Side-chain swaps in a minibinder against a VOC domain protein

The target is a VOC domain-containing protein from Intestinibaculum porci, and the sequence used may be just one domain of it.

Target sequence: MTEHIVYVHDPKAMKAYYTDKLGFTLLAEREGPRYVLGFENTPIRIVLASRHLATDPKQANEMPSLLLKVKDIHKVYNTMRDRGVVVSDLFELGDMKTFNFADGENHYMACWQR

Starting binder, 65 residues: EFVVFLPLDDGELLPFIGPPPKDGEKITLNFIVVDDDEVKRVRITVEAKKDGKKIIFKLISQIEQ

Predicted starting complex, target first:
Amino acid sequence: MTEHIVYVHDPKAMKAYYTDKLGFTLLAEREGPRYVLGFENTPIRIVLASRHLATDPKQANEMPSLLLKVKDIHKVYNTMRDRGVVVSDLFELGDMKTFNFADGENHYMACWQR
Amino acid sequence: EFVVFLPLDDGELLPFIGPPPKDGEKITLNFIVVDDDEVKRVRITVEAKKDGKKIIFKLISQIEQ
């Protein structure tokens, strides 16, 4: 299981955005607060934390982008779009499908399926 | 804003979204790639080239952790 910390300005609001709009599941709340989120059966955990908890400003300013494989990309795409999430078009290239989306603080990520 | 796929050193493509780069701009990008049972951390540097209205990315370097 791999944890990825996403540093945000408003952890409580972003927890709600991830669960209500992006289809993540709240798994735990840690001190700080830090919200631990999962998605489907994936080996990733997103940890939402306040930006002021970053010990190095680069951790909050230069976060890597998440590229997340999903089980049913059409279902995820349509659900996020219908909930008002900022999404790209759904692209198909060979046997790969992908779209990009933004979270509630404009961190861009992608879903993909092969 | 739509993004082209970025080439990796094995020919695999990753999706990218971001502001349109300038001609000749070198961009370093960090990704966490989640697959069925693994997570990979990938850092790539690409060079953007404008070809008319298109932007083409050339892989400069790739590092996996």

The site consists mostly of strands. The binder's third strand pairs with the target's backbone at Ser65, Leu67 and Lys69, while its first two strands and a nearby loop cover a largely nonpolar surface that includes target Leu67, Phe91, Leu93, Tyr108 and Ala110. All structures and binding effects here are model predictions, and experiments might show otherwise.

Each mutant is compared with the parent, the best design so far, and its swaps are kept only if it improves on that parent. Swapped residues always belong to the binder.

The first mutant has tyrosine in place of Phe5, and predicted binding is about unchanged. From the first strand, phenylalanine lies against target Phe91, Leu93 and Thr98, whereas tyrosine only grazes Phe91. Giving up that packing costs little here.

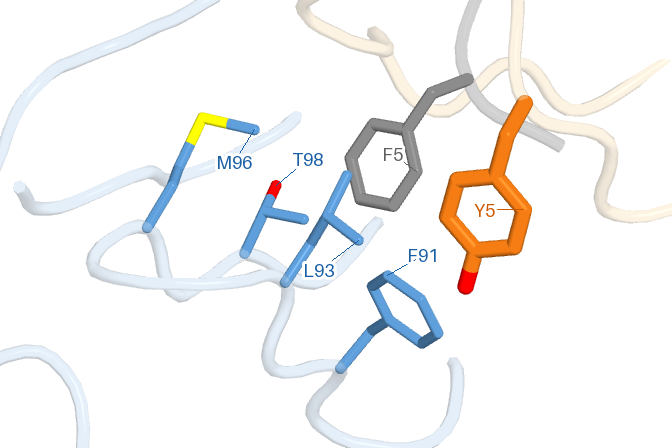
Tyrosine in place of Phe5, with the old side chain gray, the new one orange, and target Phe91, Leu93, Met96 and Thr98 blue. These views use one predicted model apiece and draw its polar contacts as dashes; some don't hold up in repeat predictions, and the text doesn't count them.

With leucine in place of Ile32, the computed effect is neutral. This third-strand residue keeps its backbone hydrogen bonds to target Ser65 and Leu67 and its contact with His4 and Pro64. It loses target Leu66, while binder Val33 gains target Trp112, perhaps an even trade.

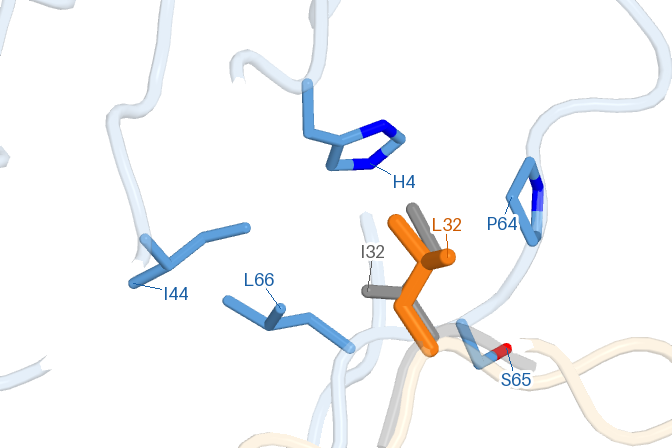
Leucine in place of Ile32, near target His4, Pro64 and Leu66.

Leucine in place of Pro15, together with methionine in place of Asn30, makes little predicted difference. Position 15, in the second strand, trades target Thr98 and Ala110 for Asn100. Met30 adds target Glu62 while preserving the contact with Pro64 and the backbone bond to Ser65.

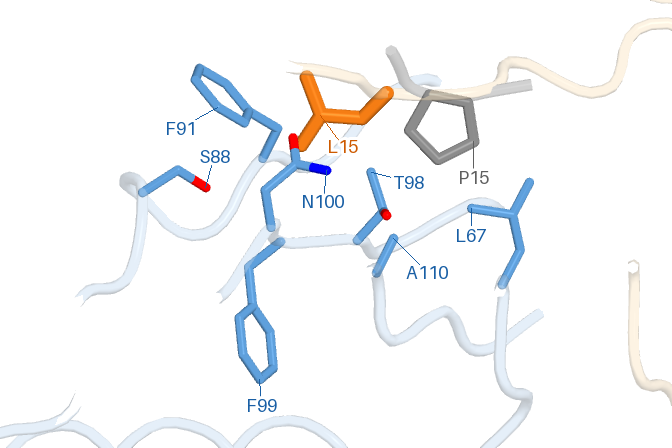
Leucine in place of Pro15, near target Thr98, Asn100 and Ala110.

Glutamate in place of Asp35 gives a poorer predicted binder. Either acid, at the end of the third strand, forms a salt bridge with target Lys69 and touches Trp112. With glutamate, however, binder Asp36 loses its own bridge to Lys69, and binder Val34 leaves target Pro43. The longer acid may disturb its neighbors.

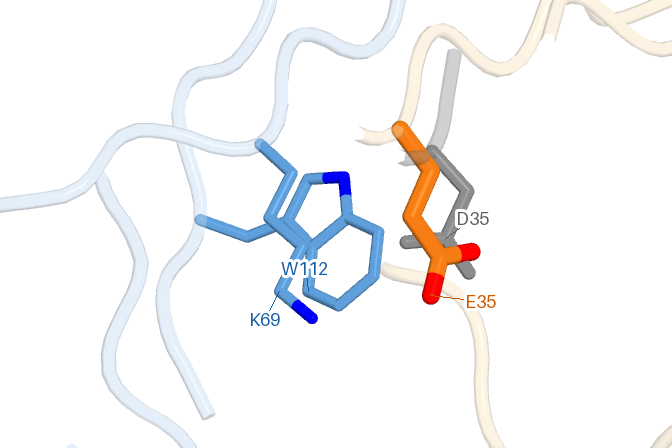
Glutamate in place of Asp35, beside target Lys69 and Trp112.

The next mutant carries methionine in place of Glu1 and tyrosine in place of Phe2, and it is predicted to bind about as well as the parent. Neither original residue in this terminal loop has a lasting contact. Met1 reaches target Tyr108, to no evident benefit, and Tyr2 stays unengaged.

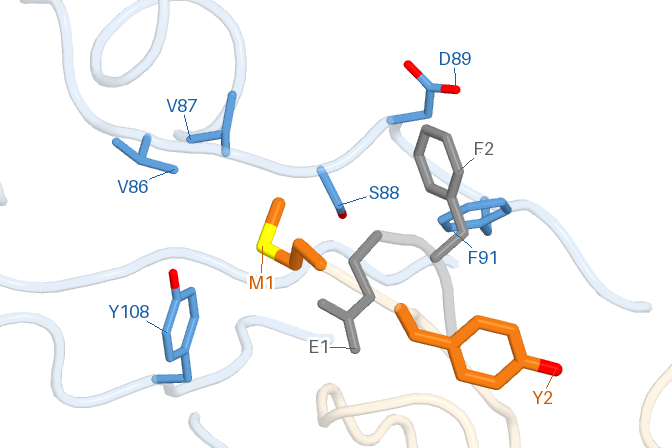
Methionine in place of Glu1 and tyrosine in place of Phe2, near target Asp89, Phe91 and Tyr108.

For proline in place of Ile17 with tyrosine in place of Phe31, the predicted effect is again neutral. In its loop, Pro17 retains target Tyr108 but lets go of Asn100, and binder Phe2 moves onto both. Tyr31, in the third strand, covers target Ser65 and Leu67 as phenylalanine does.

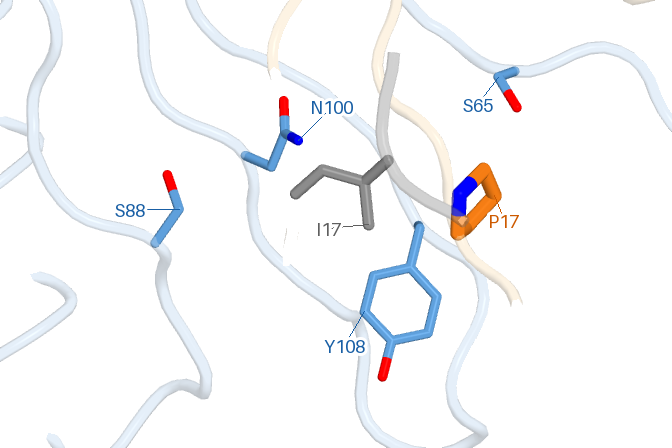
Proline in place of Ile17, near target Asn100 and Tyr108.

Tyrosine in place of Phe31 on its own is computed to be favorable, and this mutant becomes the parent. The ring's partners remain target Ser65 and Leu67. The difference appears at binder Ile17, which leaves target Asn100 and settles against Leu67, Met109 and Ala110. That more hydrophobic setting may account for the gain, and would explain why it is absent with proline at 17.

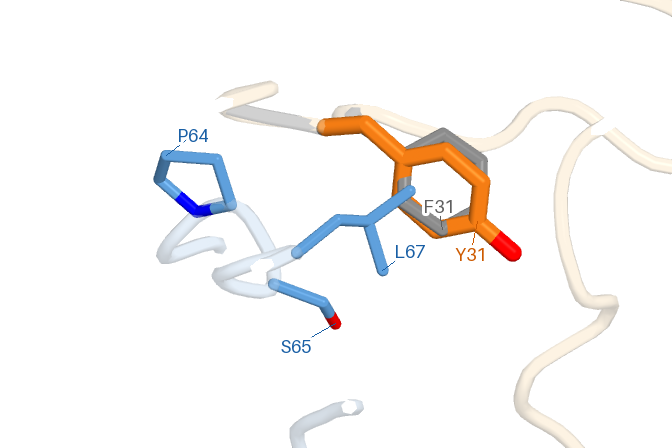
Tyrosine in place of Phe31, beside target Pro64, Ser65 and Leu67.

With phenylalanine in place of Leu14 and isoleucine in place of Val33, the predicted effect is positive, and both swaps go forward. Position 14, in the second strand, shifts from target Leu67 to Met96 and Trp112. Val33 only brushes Leu67 and Trp112, but Ile33 rests firmly on the tryptophan. Fuller coverage of that large ring plausibly outweighs the loss of binder Pro15's contact with target Ala110 and of a hydrogen bond from binder Val34 to Trp112. Neither swap can be credited separately.

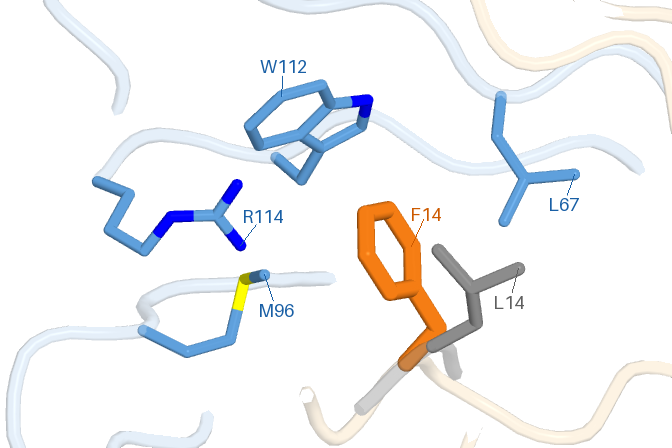
Phenylalanine in place of Leu14, near target Leu67, Met96 and Trp112.

The mutant with valine in place of Phe5 is predicted to bind far worse. In this parent the ring spans target Phe91, Leu93, Met96 and Thr98, and valine reaches only Leu93. Lost packing is a tempting explanation, but tyrosine sheds much of the same packing harmlessly in the first mutant. The contacts do not account for so large a drop.

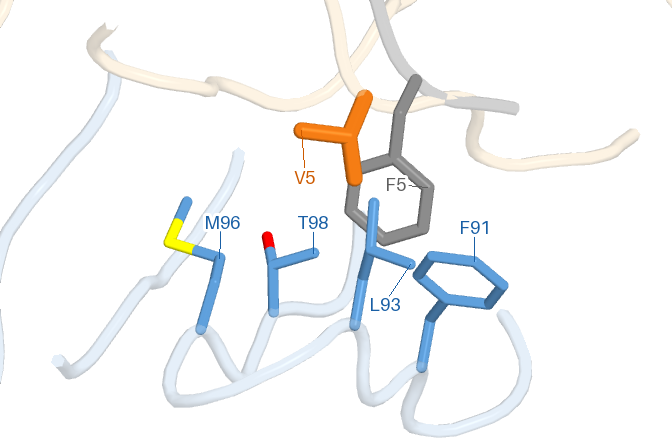
Valine in place of Phe5, near target Phe91, Leu93, Met96 and Thr98.

Isoleucine in place of Val3 plus valine in place of Ile32 leaves predicted binding level. In the opening loop, Ile3 extends from target Phe91 to Ser88, Thr98 and Phe99. The smaller Val32 loses target His4 but keeps its strand pairing, and binder Val34 slips off target Thr42. Gains and losses may cancel.

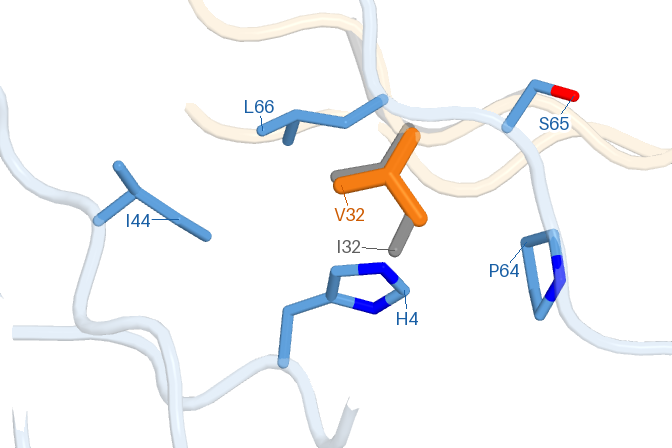
Valine in place of Ile32, near target His4, Pro64 and Leu66.

Alanine in place of Phe5, combined with tyrosine in place of Phe14, yields a better predicted binder, which becomes the parent. Ala5 touches only target Leu93, and Tyr14 keeps Trp112 while releasing Met96. Nearby, binder Pro15 gains target Ala110 and Trp112, and the backbone of binder Leu13 forms a hydrogen bond to target Arg114. The second strand seems to seat more closely, though either swap could be responsible. Since alanine is smaller still than valine, missing bulk alone is unlikely to explain the valine result.

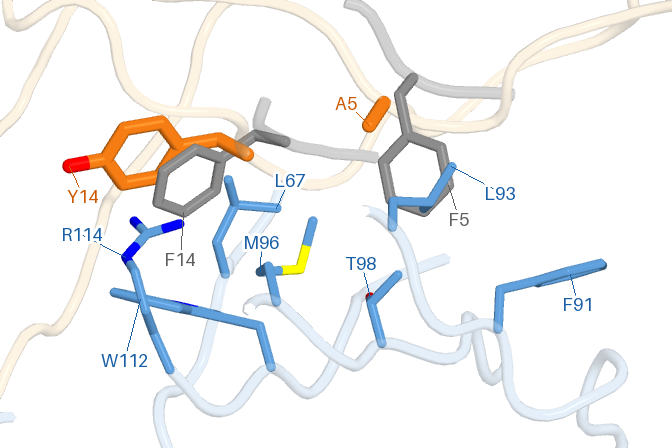
Tyrosine in place of Phe14 and alanine in place of Phe5, near target Leu93, Met96, Trp112 and Arg114.

Phenylalanine in place of Asp35 and glutamate in place of Arg41 are computed to be neutral together. Phe35 stays on target Trp112 but cannot form the salt bridge to Lys69. In the fourth strand, Glu41 gives up arginine's hydrogen bond to the backbone of target Glu3 and merely skims Pro64. Both polar links appear dispensable in this combination.

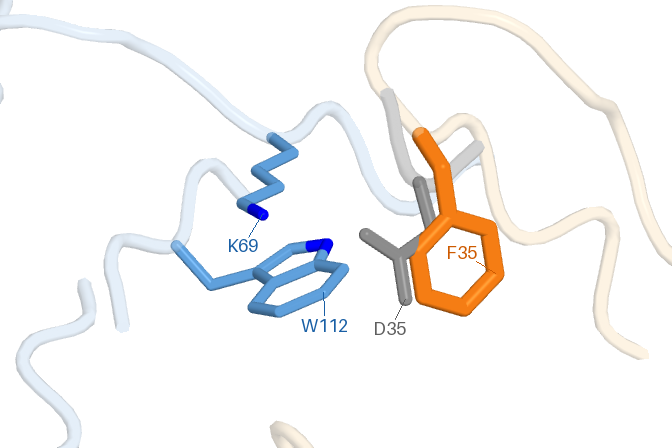
Phenylalanine in place of Asp35, beside target Lys69 and Trp112.

Methionine in place of Asp35 has no appreciable predicted effect. Again the bridge to target Lys69 goes and the Trp112 contact remains, while binder Val34 regains target Pro43. A nonpolar side chain beside the tryptophan may make up for the missing charge.

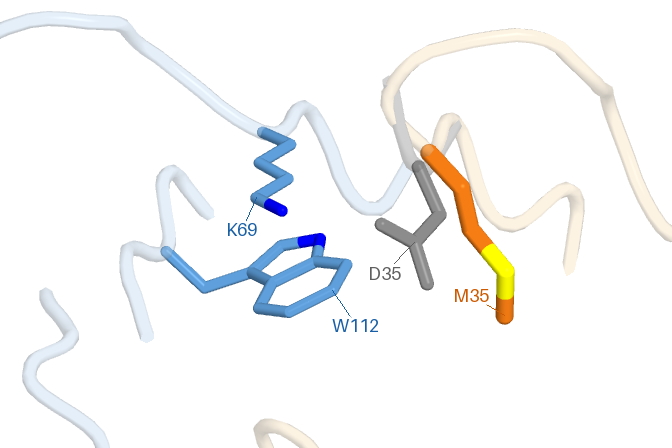
Methionine in place of Asp35, beside target Lys69 and Trp112.

For threonine in place of Ile33 with asparagine in place of Asp35, the predicted effect is strongly negative. Thr33 still meets target Leu67, as Ile33 does in this parent, but brings a hydroxyl to a greasy surface. Asn35 touches target Lys69 without a salt bridge and leaves Trp112. Binder Tyr14 also loses Trp112, and binder Asp36 packs less against Lys69. Because the bridge has proved expendable, the uncovered tryptophan and added polarity are likelier causes, though the swaps cannot be separated.

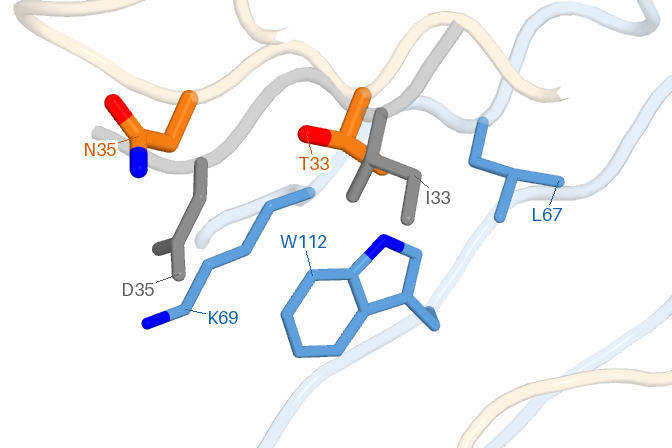
Asparagine in place of Asp35 and threonine in place of Ile33, near target Leu67, Lys69 and Trp112.

Lysine in place of Leu13 with leucine in place of Phe16 makes a much poorer predicted binder. Position 13 loses its backbone bond to target Arg114 and has only glancing contact with Leu93 and Met96. The loop residue Phe16 scarcely meets target Asn100, whereas Leu16 bonds to it through the backbone. Between the swaps, binder Pro15 shifts from target Met96, Ala110 and Trp112 toward Leu93, suggesting that the second strand is unseated.

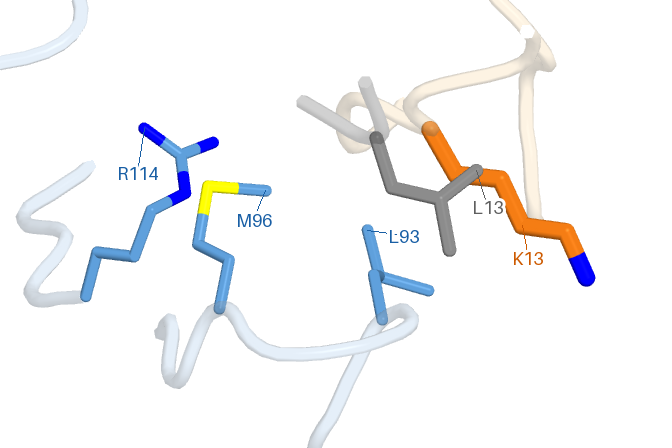
Lysine in place of Leu13, near target Leu93, Met96 and Arg114.

A mutant with leucine in place of Ile17 and glutamate in place of Asp37 is predicted to bind worse. Leu17 keeps target Met109 and Ala110 but exchanges Leu67 and Tyr108 for Asn100. Binder Tyr14 leaves target Trp112, and binder Pro15 leaves Met96 and Ala110. Either acid at loop position 37 only brushes target Pro43, so the altered branching at 17 is the more likely, though unproven, cause.

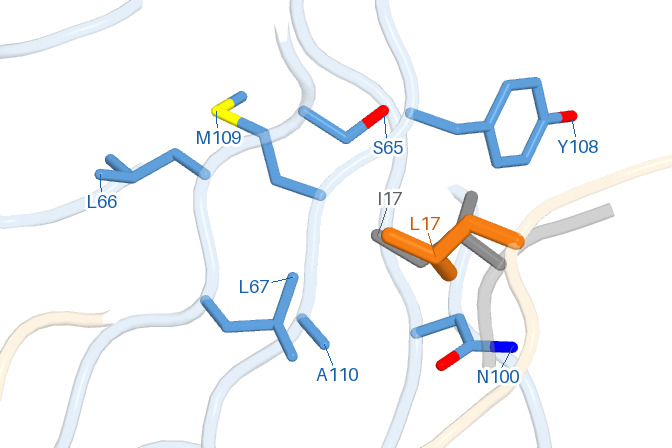
Leucine in place of Ile17, near target Leu67, Asn100, Tyr108, Met109 and Ala110.

With alanine in place of Val39, predicted binding holds steady. This fourth-strand residue loses target Pro43 and Ile44 but stays on Thr2 and adds a backbone hydrogen bond to it. Binder Val34 picks up Pro43, which may compensate.

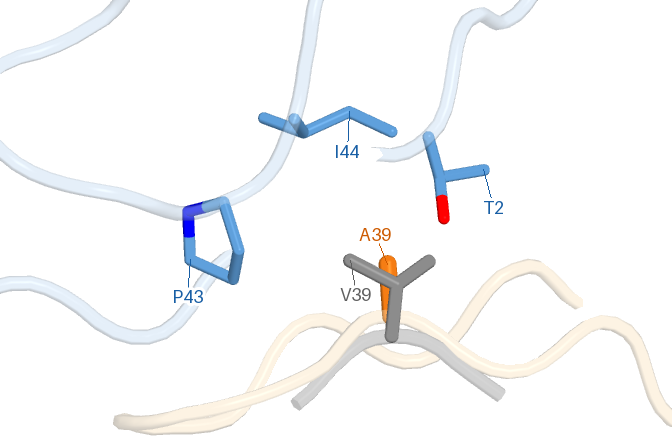
Alanine in place of Val39, near target Thr2, Pro43 and Ile44.

Leucine in place of Phe16 together with alanine in place of Val39 is computed to be highly unfavorable. Ala39 retains only target Thr2. Leu16 again bonds to target Asn100, and binder Pro15 again loses target Ala110 and Trp112. As Ala39 is tolerated alone, suspicion falls on Leu16. Phe16 may support the binder's local shape despite hardly meeting the target.

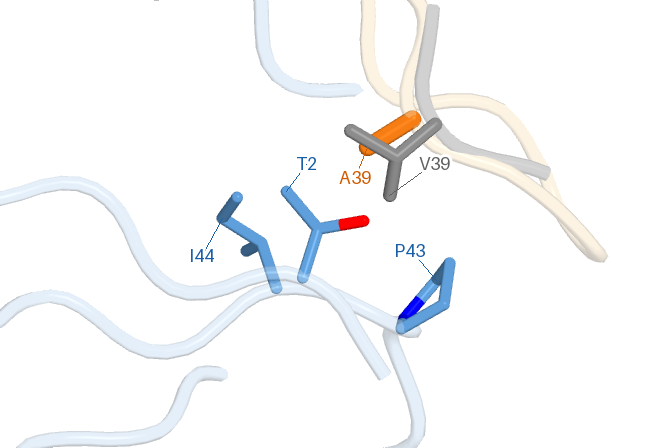
Alanine in place of Val39 in the double mutant, near target Thr2, Pro43 and Ile44.

Leucine in place of Tyr31 is predicted to bind much like the parent. It keeps target Leu67 and drops Ser65. Binder Ile33 loses Leu67, while binder Val3 and Glu12 gain target Leu93 and Arg114, respectively. An aromatic ring at 31 seems optional in this background.

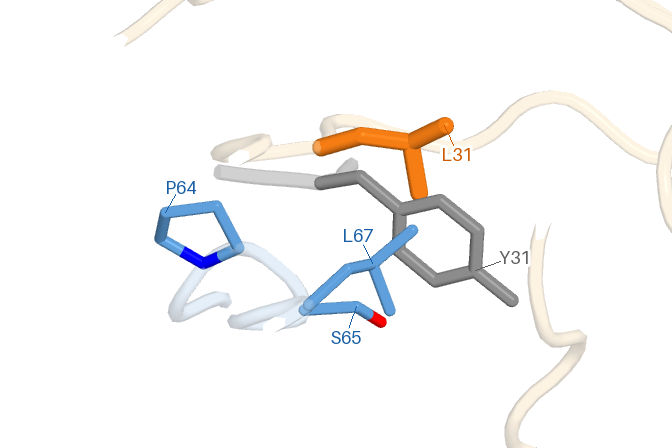
Leucine in place of Tyr31, beside target Pro64, Ser65 and Leu67.

The best design overall carries Ala5, Tyr14, Tyr31 and Ile33. It is predicted to bind far better than the start, and its interface is modelled with confidence.

Final binder: EFVVALPLDDGELYPFIGPPPKDGEKITLNYIIVDDDEVKRVRITVEAKKDGKKIIFKLISQIEQ

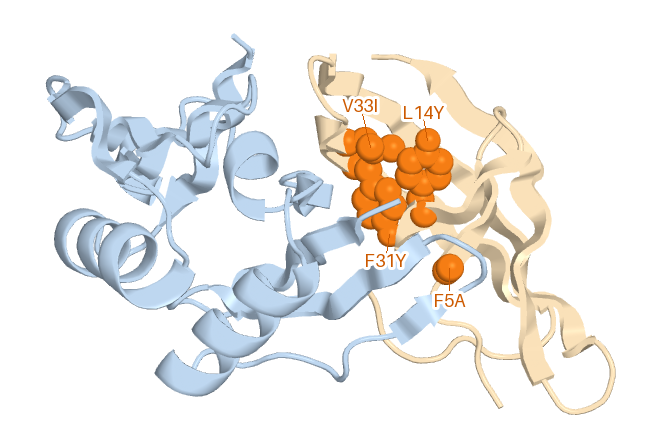
The final complex, with the target pale blue, the binder pale orange and the side chains that differ from the start as orange spheres.

Against this target, the predictions favor a binder whose residues 30, 32 and 34 pair with the target backbone at Ser65, Leu67 and Lys69, with an aliphatic side chain at 32. Beside that strand, they favor close coverage of target Leu67, Ala110 and Trp112, supplied by an aromatic residue at 14, proline at 15, isoleucine at 17 and a hydrophobic residue such as isoleucine at 33. At 31, tyrosine outperforms phenylalanine, and leucine can substitute in the final design. Position 35 accepts aspartate or a large nonpolar side chain against target Trp112. Alanine suffices at 5 when paired with Tyr14, and it is tolerated at 39.

The predictions disfavor valine at 5, glutamate at 35 and, by inference, leucine at 16. They also disfavor the pairings of Thr33 with Asn35 and of Leu17 with Glu37. Above all, they argue against swaps that pull binder Tyr14 or Pro15 off target Trp112, even when a new hydrogen bond appears nearby.